Mutations in a minibinder against a WbuC cupin protein

The target was the WbuC cupin domain-containing protein of Marinifilaceae, annotated as a cupin-fold metalloprotein; the sequence may represent one domain. The site comprised a helix near its C-terminus, the preceding loop and a second, separate loop. All structures and binding effects described here are model predictions, not experimental findings.

Target sequence: MKYINTDLLNTLTAEAKNSPRKRMNYNFHKTGDELLQRMLNALEPETYLPPHRHTKQVEIFLLLRGKLTVVFFDDFGNIIETQKLDPLVGNHGVEIPTGVWHTILAEESGSVIYEIKQGPYIPNAGMEFAPWAPEHSESDACELYLASLKKQVLKLSEK

Starting 90-residue binder: MSAEELLEKAREVLKKEGKPEEIDEIVNKLREQLEKLKGTEMYDKIERALEYAENRDIEYRKKGVPSYAKLPNIIFLLSILADELKKYAQ

In silico complex, binder last:
């Protein structure tokens, strides 16, 4: 048995804070061949997750602690919907259908999600990065895009 | 043309799925506006981000992605540039 407890989450958060991308992943599945892919992701406010979509995988995010915003886009990179997740107010997670462009913004340090998606993992065939957003190798573009995205999300939340 | 006016033009070109020439014109005018920040850290960041966007456009054209698909990459840079230039407005 592998328990998901505060000690594990704290370890992943510490590792995420020490990583260049401010992110740490922990896989429960042993290989990409498994039909049930399941993992933890520790995220920080500085974490940049490039907008992407899965063409063959339904994906579930459950927020175990912290706060985050899930951002959904049309094919041109316009935000069409946002969903705040905060377990303390009862917003625990989301299921994302195939083909939906999305990313996640951590609103709080120490945020950790439990992620479930269909397997098998198919390199370069099951996931598509958004053409409007920078990839990880573009560090200055990532910083600028993340800031722009957060500003857009903040404007949408002001009602 | 101001950076804000250029931003609006870029959005119009995106809506009509504009031709490569219109997109290249927007990029050229972005570089003209960017020169106003020369010598700043923000100039260097935007210049490098634009270079990456141009390199990705080359790769996307190889995959058959239309040139107007790169405009969202340019639009967020224009938005940042417009905000930065407001700090220097008289």
């Amino acid at each position: 048995m592998k328990y998901i407890n505060t000690d594990l989450l704290n370890t992943l958060t510490a590792e995420a804070k020490n990583s260049p991308r401010k992110r740490m992943n922990y896989n429960f599945h042993k290989t990409g061949d498994e039909l049930l892919q399941r993992m933890l992701n520790a995220l920080e406010p500085e974490t940049y997750l490039p907008p992407h979509r899965h063409t063959k995988q339904v994906e579930i995010f459950l927020l175990l602690r912290g706060k985050l915003t899930v951002v959904f886009f049309d094919d041109f990179g316009n935000i069409i919907e946002t969903q705040k997740l905060d377990p303390l107010v009862g917003n625990h997670g989301v299921e994302i259908p195939t083909g939906v462009w999305h990313t996640i913004l951590a609103e709080e340090s120490g945020s950790v999600i439990y992620e479930i998606k269909q397997g098998p993992y198919i390199p370069n065939a099951g996931m598509e990065f958004a053409p409007w957003a920078p990839e990880h190798s573009e560090s200055d573009a990532c910083e600028l895009y993340l800031a722009s995205l957060k500003k857009q999300v903040l404007k949408l939340s002001e009602k | 043309m101001s950076a804000e006016e250029l931003l609006e033009k870029a959005r119009e070109v995106l809506k009509k799925e504009g031709k490569p020439e219109e997109i290249d014109e927007i990029v050229n005018k972005l570089r003209e506006q960017l020169e106003k920040l020369k010598g700043t850290e923000m100039y260097d960041k935007i210049e490098r981000a634009l270079e990456y966007a141009e390199n990705r456009d080359i790769e996307y054209r190889k995959k058959g992605v239309p040139s107007y698909a790169k405009l969202p990459n340019i639009i967020f840079l224009l938005s940042i540039l417009a905000d930065e230039l407001k700090k220097y407005a008289q």

Mutations refer to the binder, which met the target mainly through its helices 3 and 4.

Step 1. Following K45N, the target was predicted to be bound worse than by the starting design. Lys45, in helix 3, had packed against target Asp140 and formed a salt bridge with Glu143. Short, neutral asparagine could not supply that charge pairing, and the variant had no reliable pose.

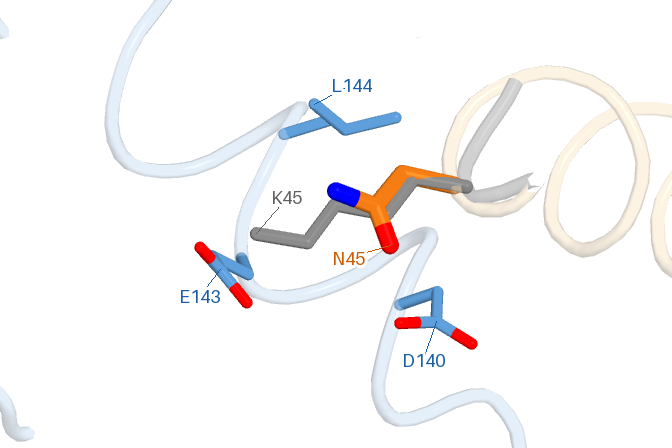
K45N overlaid on the earlier pose near target Asp140, Glu143 and Leu144, with the old side chain gray, the new one orange and target residues blue. Each close-up shows one of several predicted models, with close polar atoms joined by dashes; some don't hold up in repeat predictions, and the text doesn't count them.

Step 2. R48P was a predicted downgrade to binding. Arg48 had formed a salt bridge with target Asp140. Proline removed the charge and may also have distorted helix 3; the complex could not be modelled with confidence.

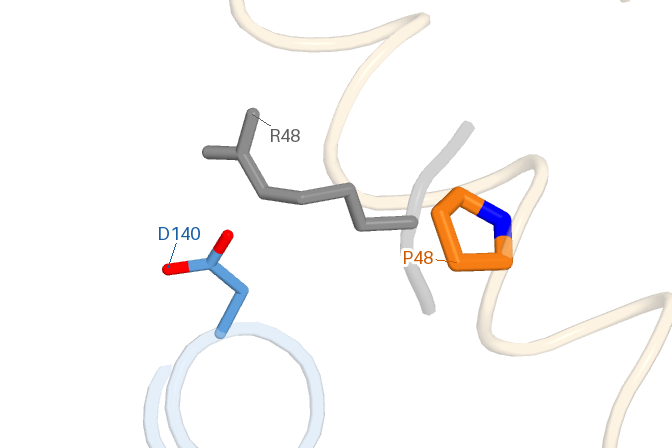
R48P with target Asp140.

Step 3. Relative to the starting design, E17R was predicted to bind worse. Binder Glu17, in a loop, had only grazed target Phe76. That faint contact did not explain why reversing the charge left the pose uncertain.

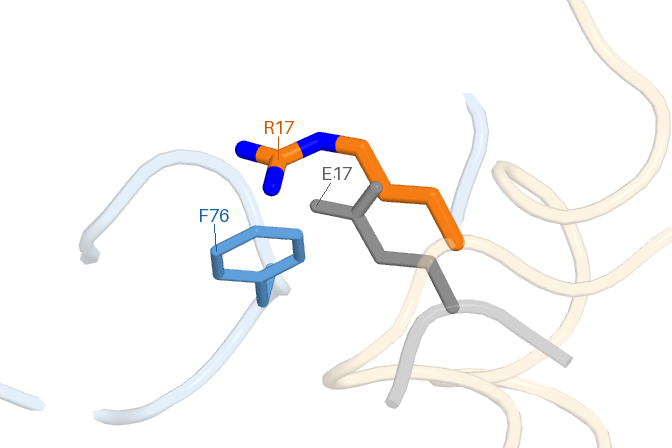
E17R with target Phe76.

Step 4. With L77I, the target was expected to be bound less well. Leu77, in helix 4, had lightly touched target Leu144, and the variant found no dependable placement. Beta-branched isoleucine may have suited the helix less, but the contacts gave little explanation.

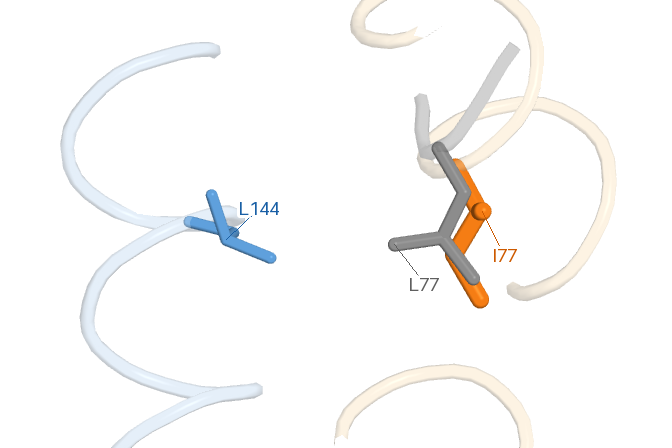
L77I with target Leu144.

Step 5. A49F counted as a downgrade in modelled binding. Ala49, in helix 3, had rested against target Ala141. Two alanines allow helices to approach closely, so a phenyl ring probably lacked room; no trustworthy pose emerged.

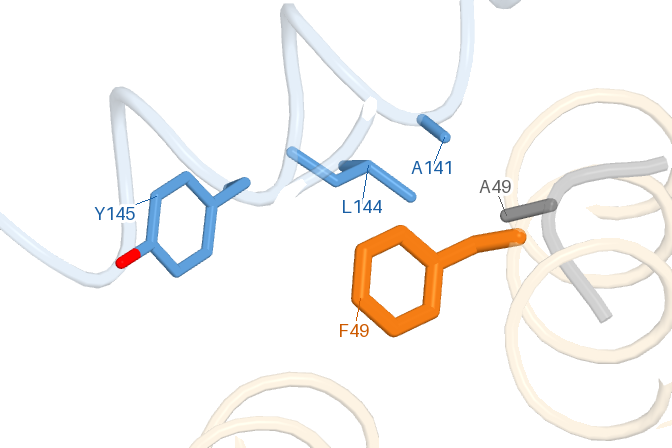
A49F with target Ala141, Leu144 and Tyr145.

Step 6. Compared with the starting design, R48Q was predicted to bind worse, again without a settled pose. Glutamine suits a helix but cannot replace the salt bridge to target Asp140. Together with R48P, this suggested that the positive charge mattered.

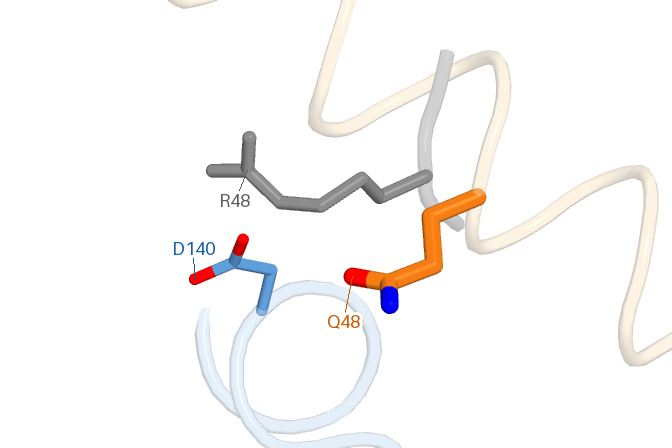
R48Q with target Asp140.

Step 7. Following D83E, computed binding was weaker. Asp83, in helix 4, had formed a salt bridge with target Lys151. Glutamate kept the charge, yet the pose became unreliable, perhaps because the longer side chain misplaced the carboxylate.

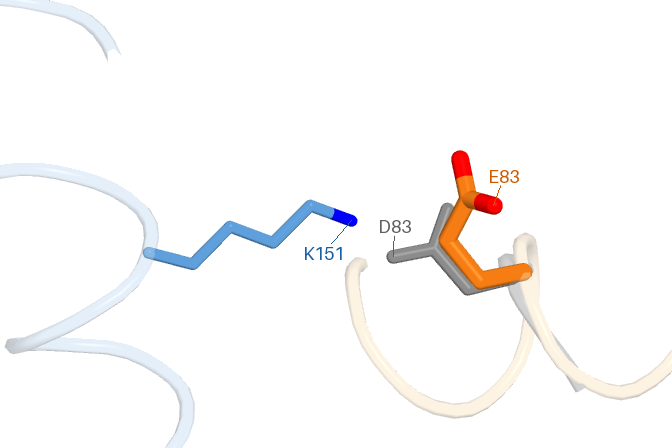
D83E overlaid on the earlier pose, with target Lys151.

Step 8. R56H/N73R was about neutral for predicted binding and was not kept. In helix 3, His56 lost the arginine's packing on target Glu135 and salt bridge to Glu138. In helix 4, Asn73 had hydrogen-bonded to the backbone of target Pro131 and packed against Trp132, whereas Arg73 only brushed Pro131 through Pro134. Binder Tyr68 left target Phe76, while binder Met42 gained packing on target Leu144, possibly offsetting some of the losses.

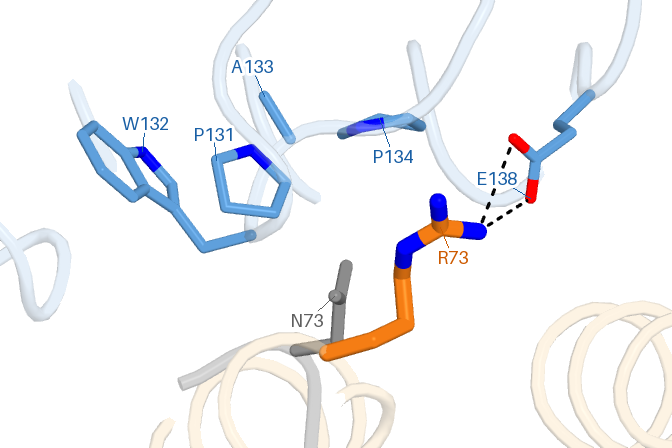
N73R with target Pro131, Trp132, Ala133, Pro134 and Glu138.

Step 9. Relative to the starting design, D83N was expected to bind worse, and its placement was uncertain. Asparagine kept the size of aspartate but lost the charge that paired with target Lys151. With D83E, this implied that both length and charge counted.

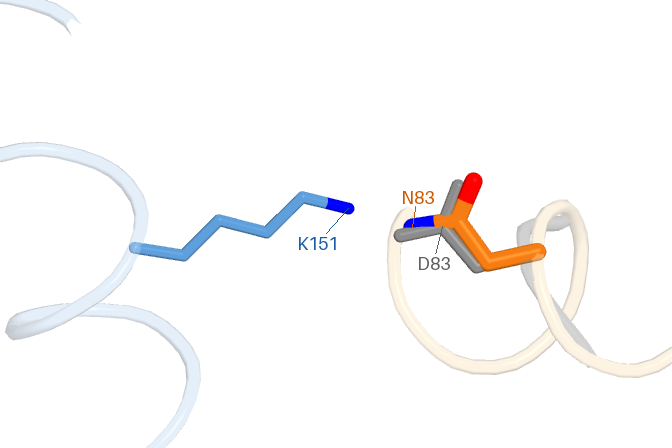
D83N overlaid on the earlier pose, with target Lys151.

Step 10. Following F76Y, the target was predicted to be bound far better, and this variant became the best design so far. In helix 4, Tyr76 retained the phenylalanine's packing on target Pro134, Leu144 and Tyr145. The new contacts came from binder Tyr52, which packed against target Pro134 and Ala141 and hydrogen-bonded to the Glu135 backbone. The added hydroxyl had no identified partner, so it may have acted indirectly, by adjusting how the helices sat.

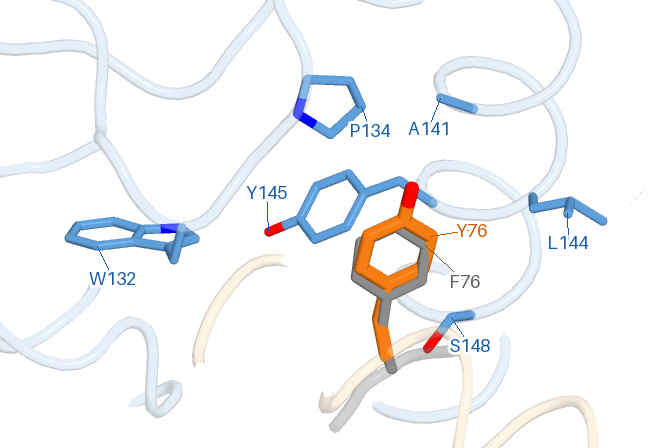
F76Y with target Trp132, Pro134, Ala141, Leu144, Tyr145 and Ser148.

Step 11. K45I was a large predicted downgrade from the F76Y design, leaving no credible pose. Isoleucine could not replace the lysine's salt bridge to target Glu143 and put a hydrophobic group near Asp140. As with K45N, the lost charge was a plausible cause.

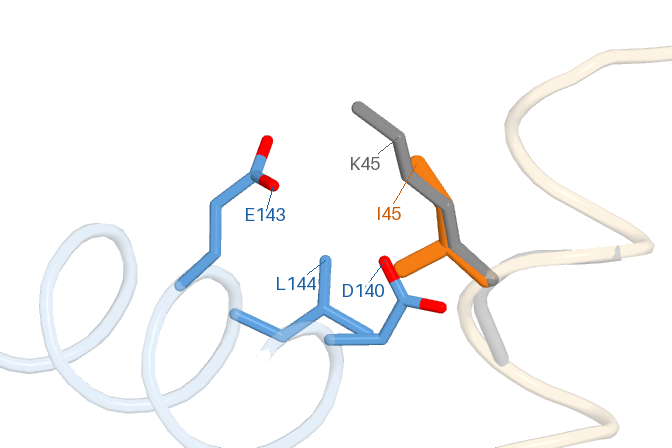
K45I overlaid on the earlier pose, with target Asp140, Glu143 and Leu144.

Step 12. Relative to the best design so far, K45Y/P72R was predicted to bind far worse. Tyrosine removed the charge facing target Asp140 and Glu143, while a long, charged arginine replaced Pro72 of helix 4, which had packed against target Trp132. The pose was unresolved, and the two effects could not be separated.

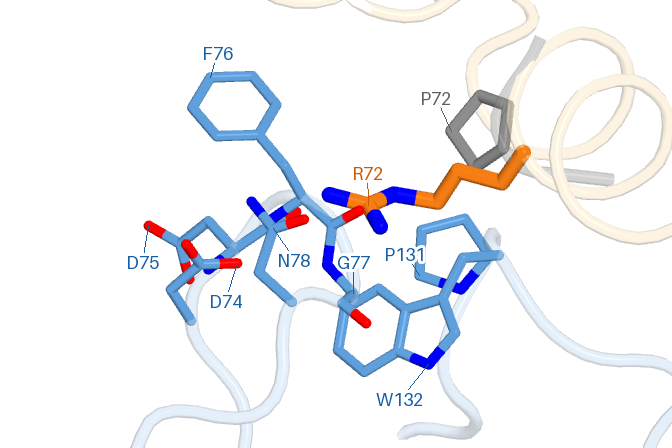
P72R overlaid on the earlier pose, with nearby target residues including Phe76, Pro131 and Trp132.

Step 13. After K45R/A49I, the target was expected to be bound far less well, with no clear binding arrangement. Arginine kept the charge that had paired with target Glu143 but changed its shape, and isoleucine added bulk opposite target Ala141. Crowding at position 49 would agree with A49F, although either mutation could have been responsible.

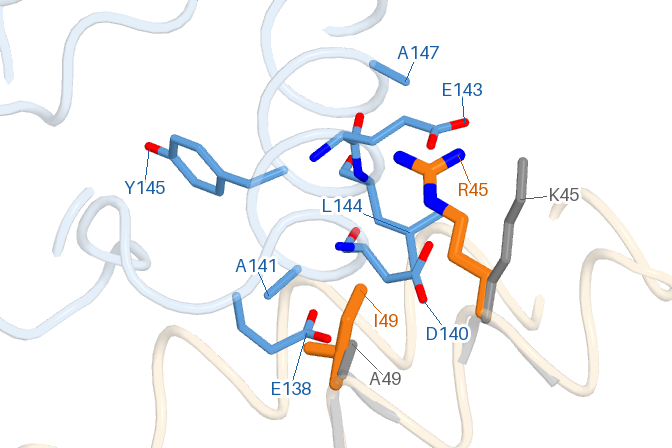
K45R/A49I overlaid on the earlier pose, with nearby target residues including Asp140, Ala141 and Glu143.

Step 14. P72A was a predicted upgrade to binding and was carried forward with F76Y. Alanine preserved the packing on target Trp132, and binder Glu17 now packed against target Phe76. Replacing proline may have relaxed helix 4 without adding bulk.

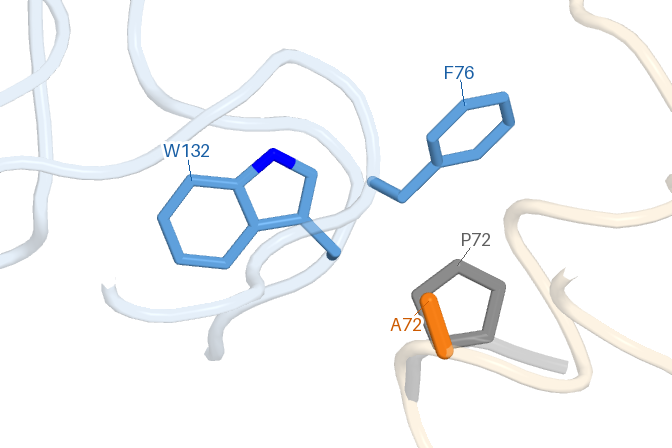
P72A with target Phe76 and Trp132.

Step 15. Against the best design so far, Y68M/A72L was modelled to bind about the same and was set aside. Met68, in helix 4, lost the tyrosine's contact with target Phe76, while the larger Leu72 reached both Phe76 and Trp132. Binder Glu17 and Asn73 stopped packing on those two residues, respectively. Packing thus appeared to have been redistributed rather than increased.

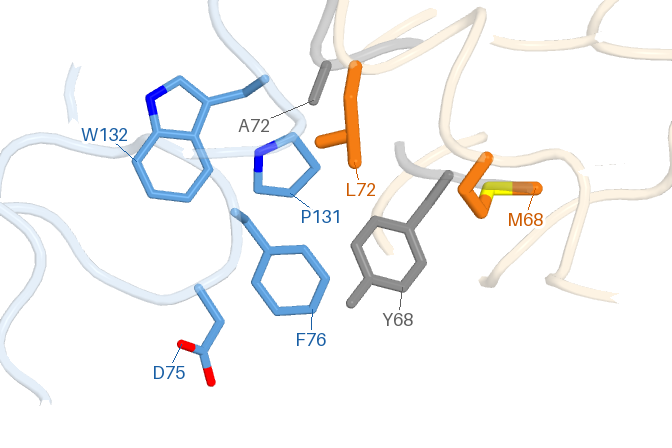
Y68M/A72L with target Asp75, Phe76, Pro131 and Trp132.

Step 16. Following S79D, the target was predicted to be bound better, and the mutation was retained. Ser79, in helix 4, had made no lasting target contact. Asp79 hydrogen-bonded to target Ser148 and formed a salt bridge with Lys151, against which binder Asp83 now also packed. Two carboxylates a helical turn apart probably held the flexible lysine more firmly.

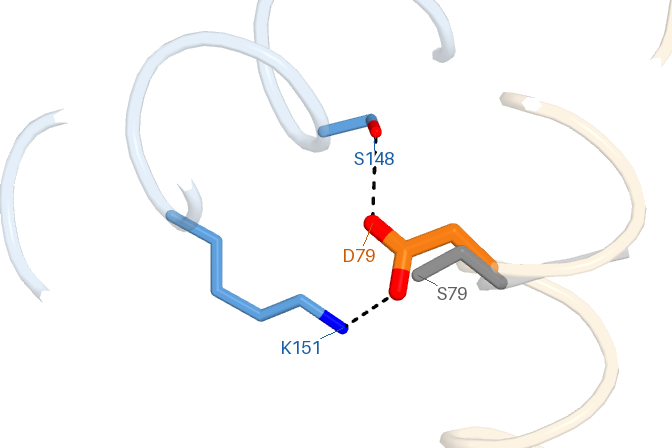
S79D with target Ser148 and Lys151.

Step 17. K29E/A69T was an upgrade in computed binding, and both mutations were kept. Position 29, in helix 2, had no stable target contact before or after. In helix 4, Ala69 had only skimmed target Pro131, whereas the larger Thr69 packed against it. That contact was a plausible contributor, but neither mutation was tested alone.

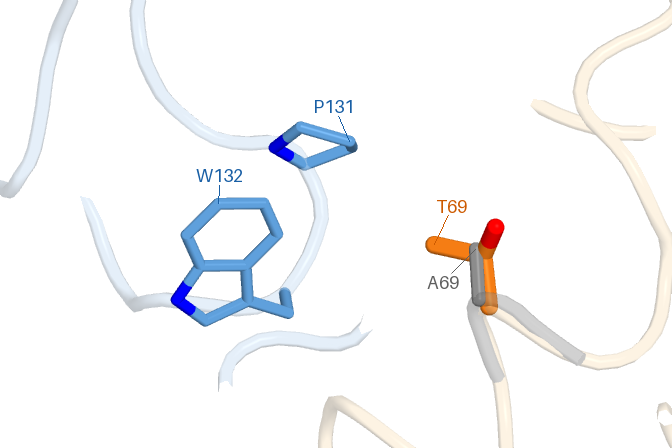
A69T with target Pro131 and Trp132.

Step 18. Relative to the best design so far, Y52I was predicted to bind worse and was discarded. Tyr52, in helix 3, had packed on target Pro134, Glu138 and Ala141 and hydrogen-bonded to the Glu135 backbone. Isoleucine, shorter and without a hydroxyl, kept only Glu138. Binder Arg56 traded its bonds to target Glu135 and the Ala133 backbone for a salt bridge with Glu138, and binder Tyr76 picked up packing on target Pro134, apparently without compensating.

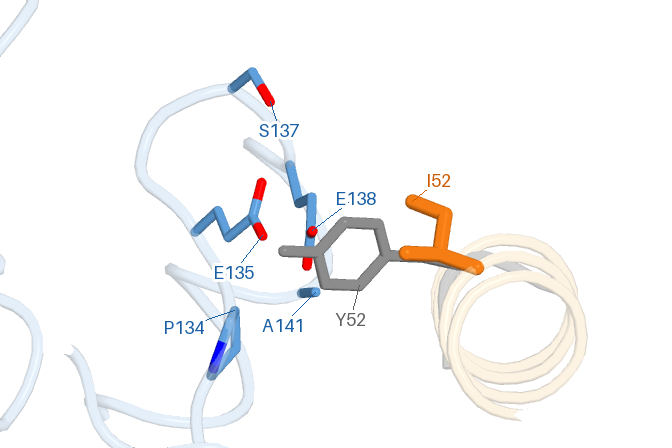
Y52I with target Pro134, Glu135, Ser137, Glu138 and Ala141.

The best design overall carried K29E/A69T/P72A/F76Y/S79D. It was predicted to bind far better than the starting design, with a confidently modelled interface.

Final sequence: MSAEELLEKAREVLKKEGKPEEIDEIVNELREQLEKLKGTEMYDKIERALEYAENRDIEYRKKGVPSYTKLANIIYLLDILADELKKYAQ

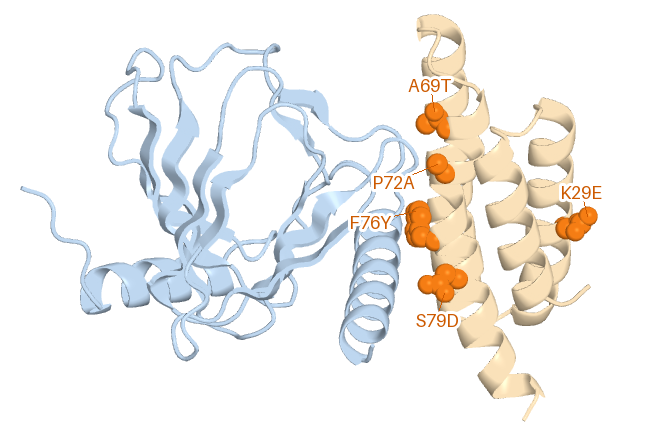
The final complex, with the target pale blue, the binder pale orange and side chains that differ from the start as orange spheres.

For this target, the predictions favored a hydrophobic center flanked by matched charges. At the center, binder Tyr76 covered target Leu144 and Tyr145, with binder Met42, Leu77 and Ile80 also on Leu144, while binder Tyr52 linked the target's loop and helix through packing and a hydrogen bond. On one flank, binder Lys45 and Arg48 paired with target Glu143 and Asp140. On the other, binder aspartates at 79 and 83 met target Lys151.

Along the target's Pro131 and Trp132, the favored binder had threonine at 69 (tested only with K29E) and alanine rather than proline at 72, although leucine there was tolerated alongside Y68M. Binder Arg56 and Asn73 bonded to the same loop but could be replaced together with little predicted change, and binder Leu14, Glu17 and Tyr68 packed on target Phe76. The predictions argued against removing the charge at binder positions 45, 48 or 83, lengthening Asp83, adding bulk at 49, or substituting isoleucine at 52 or 77 or arginine at 17.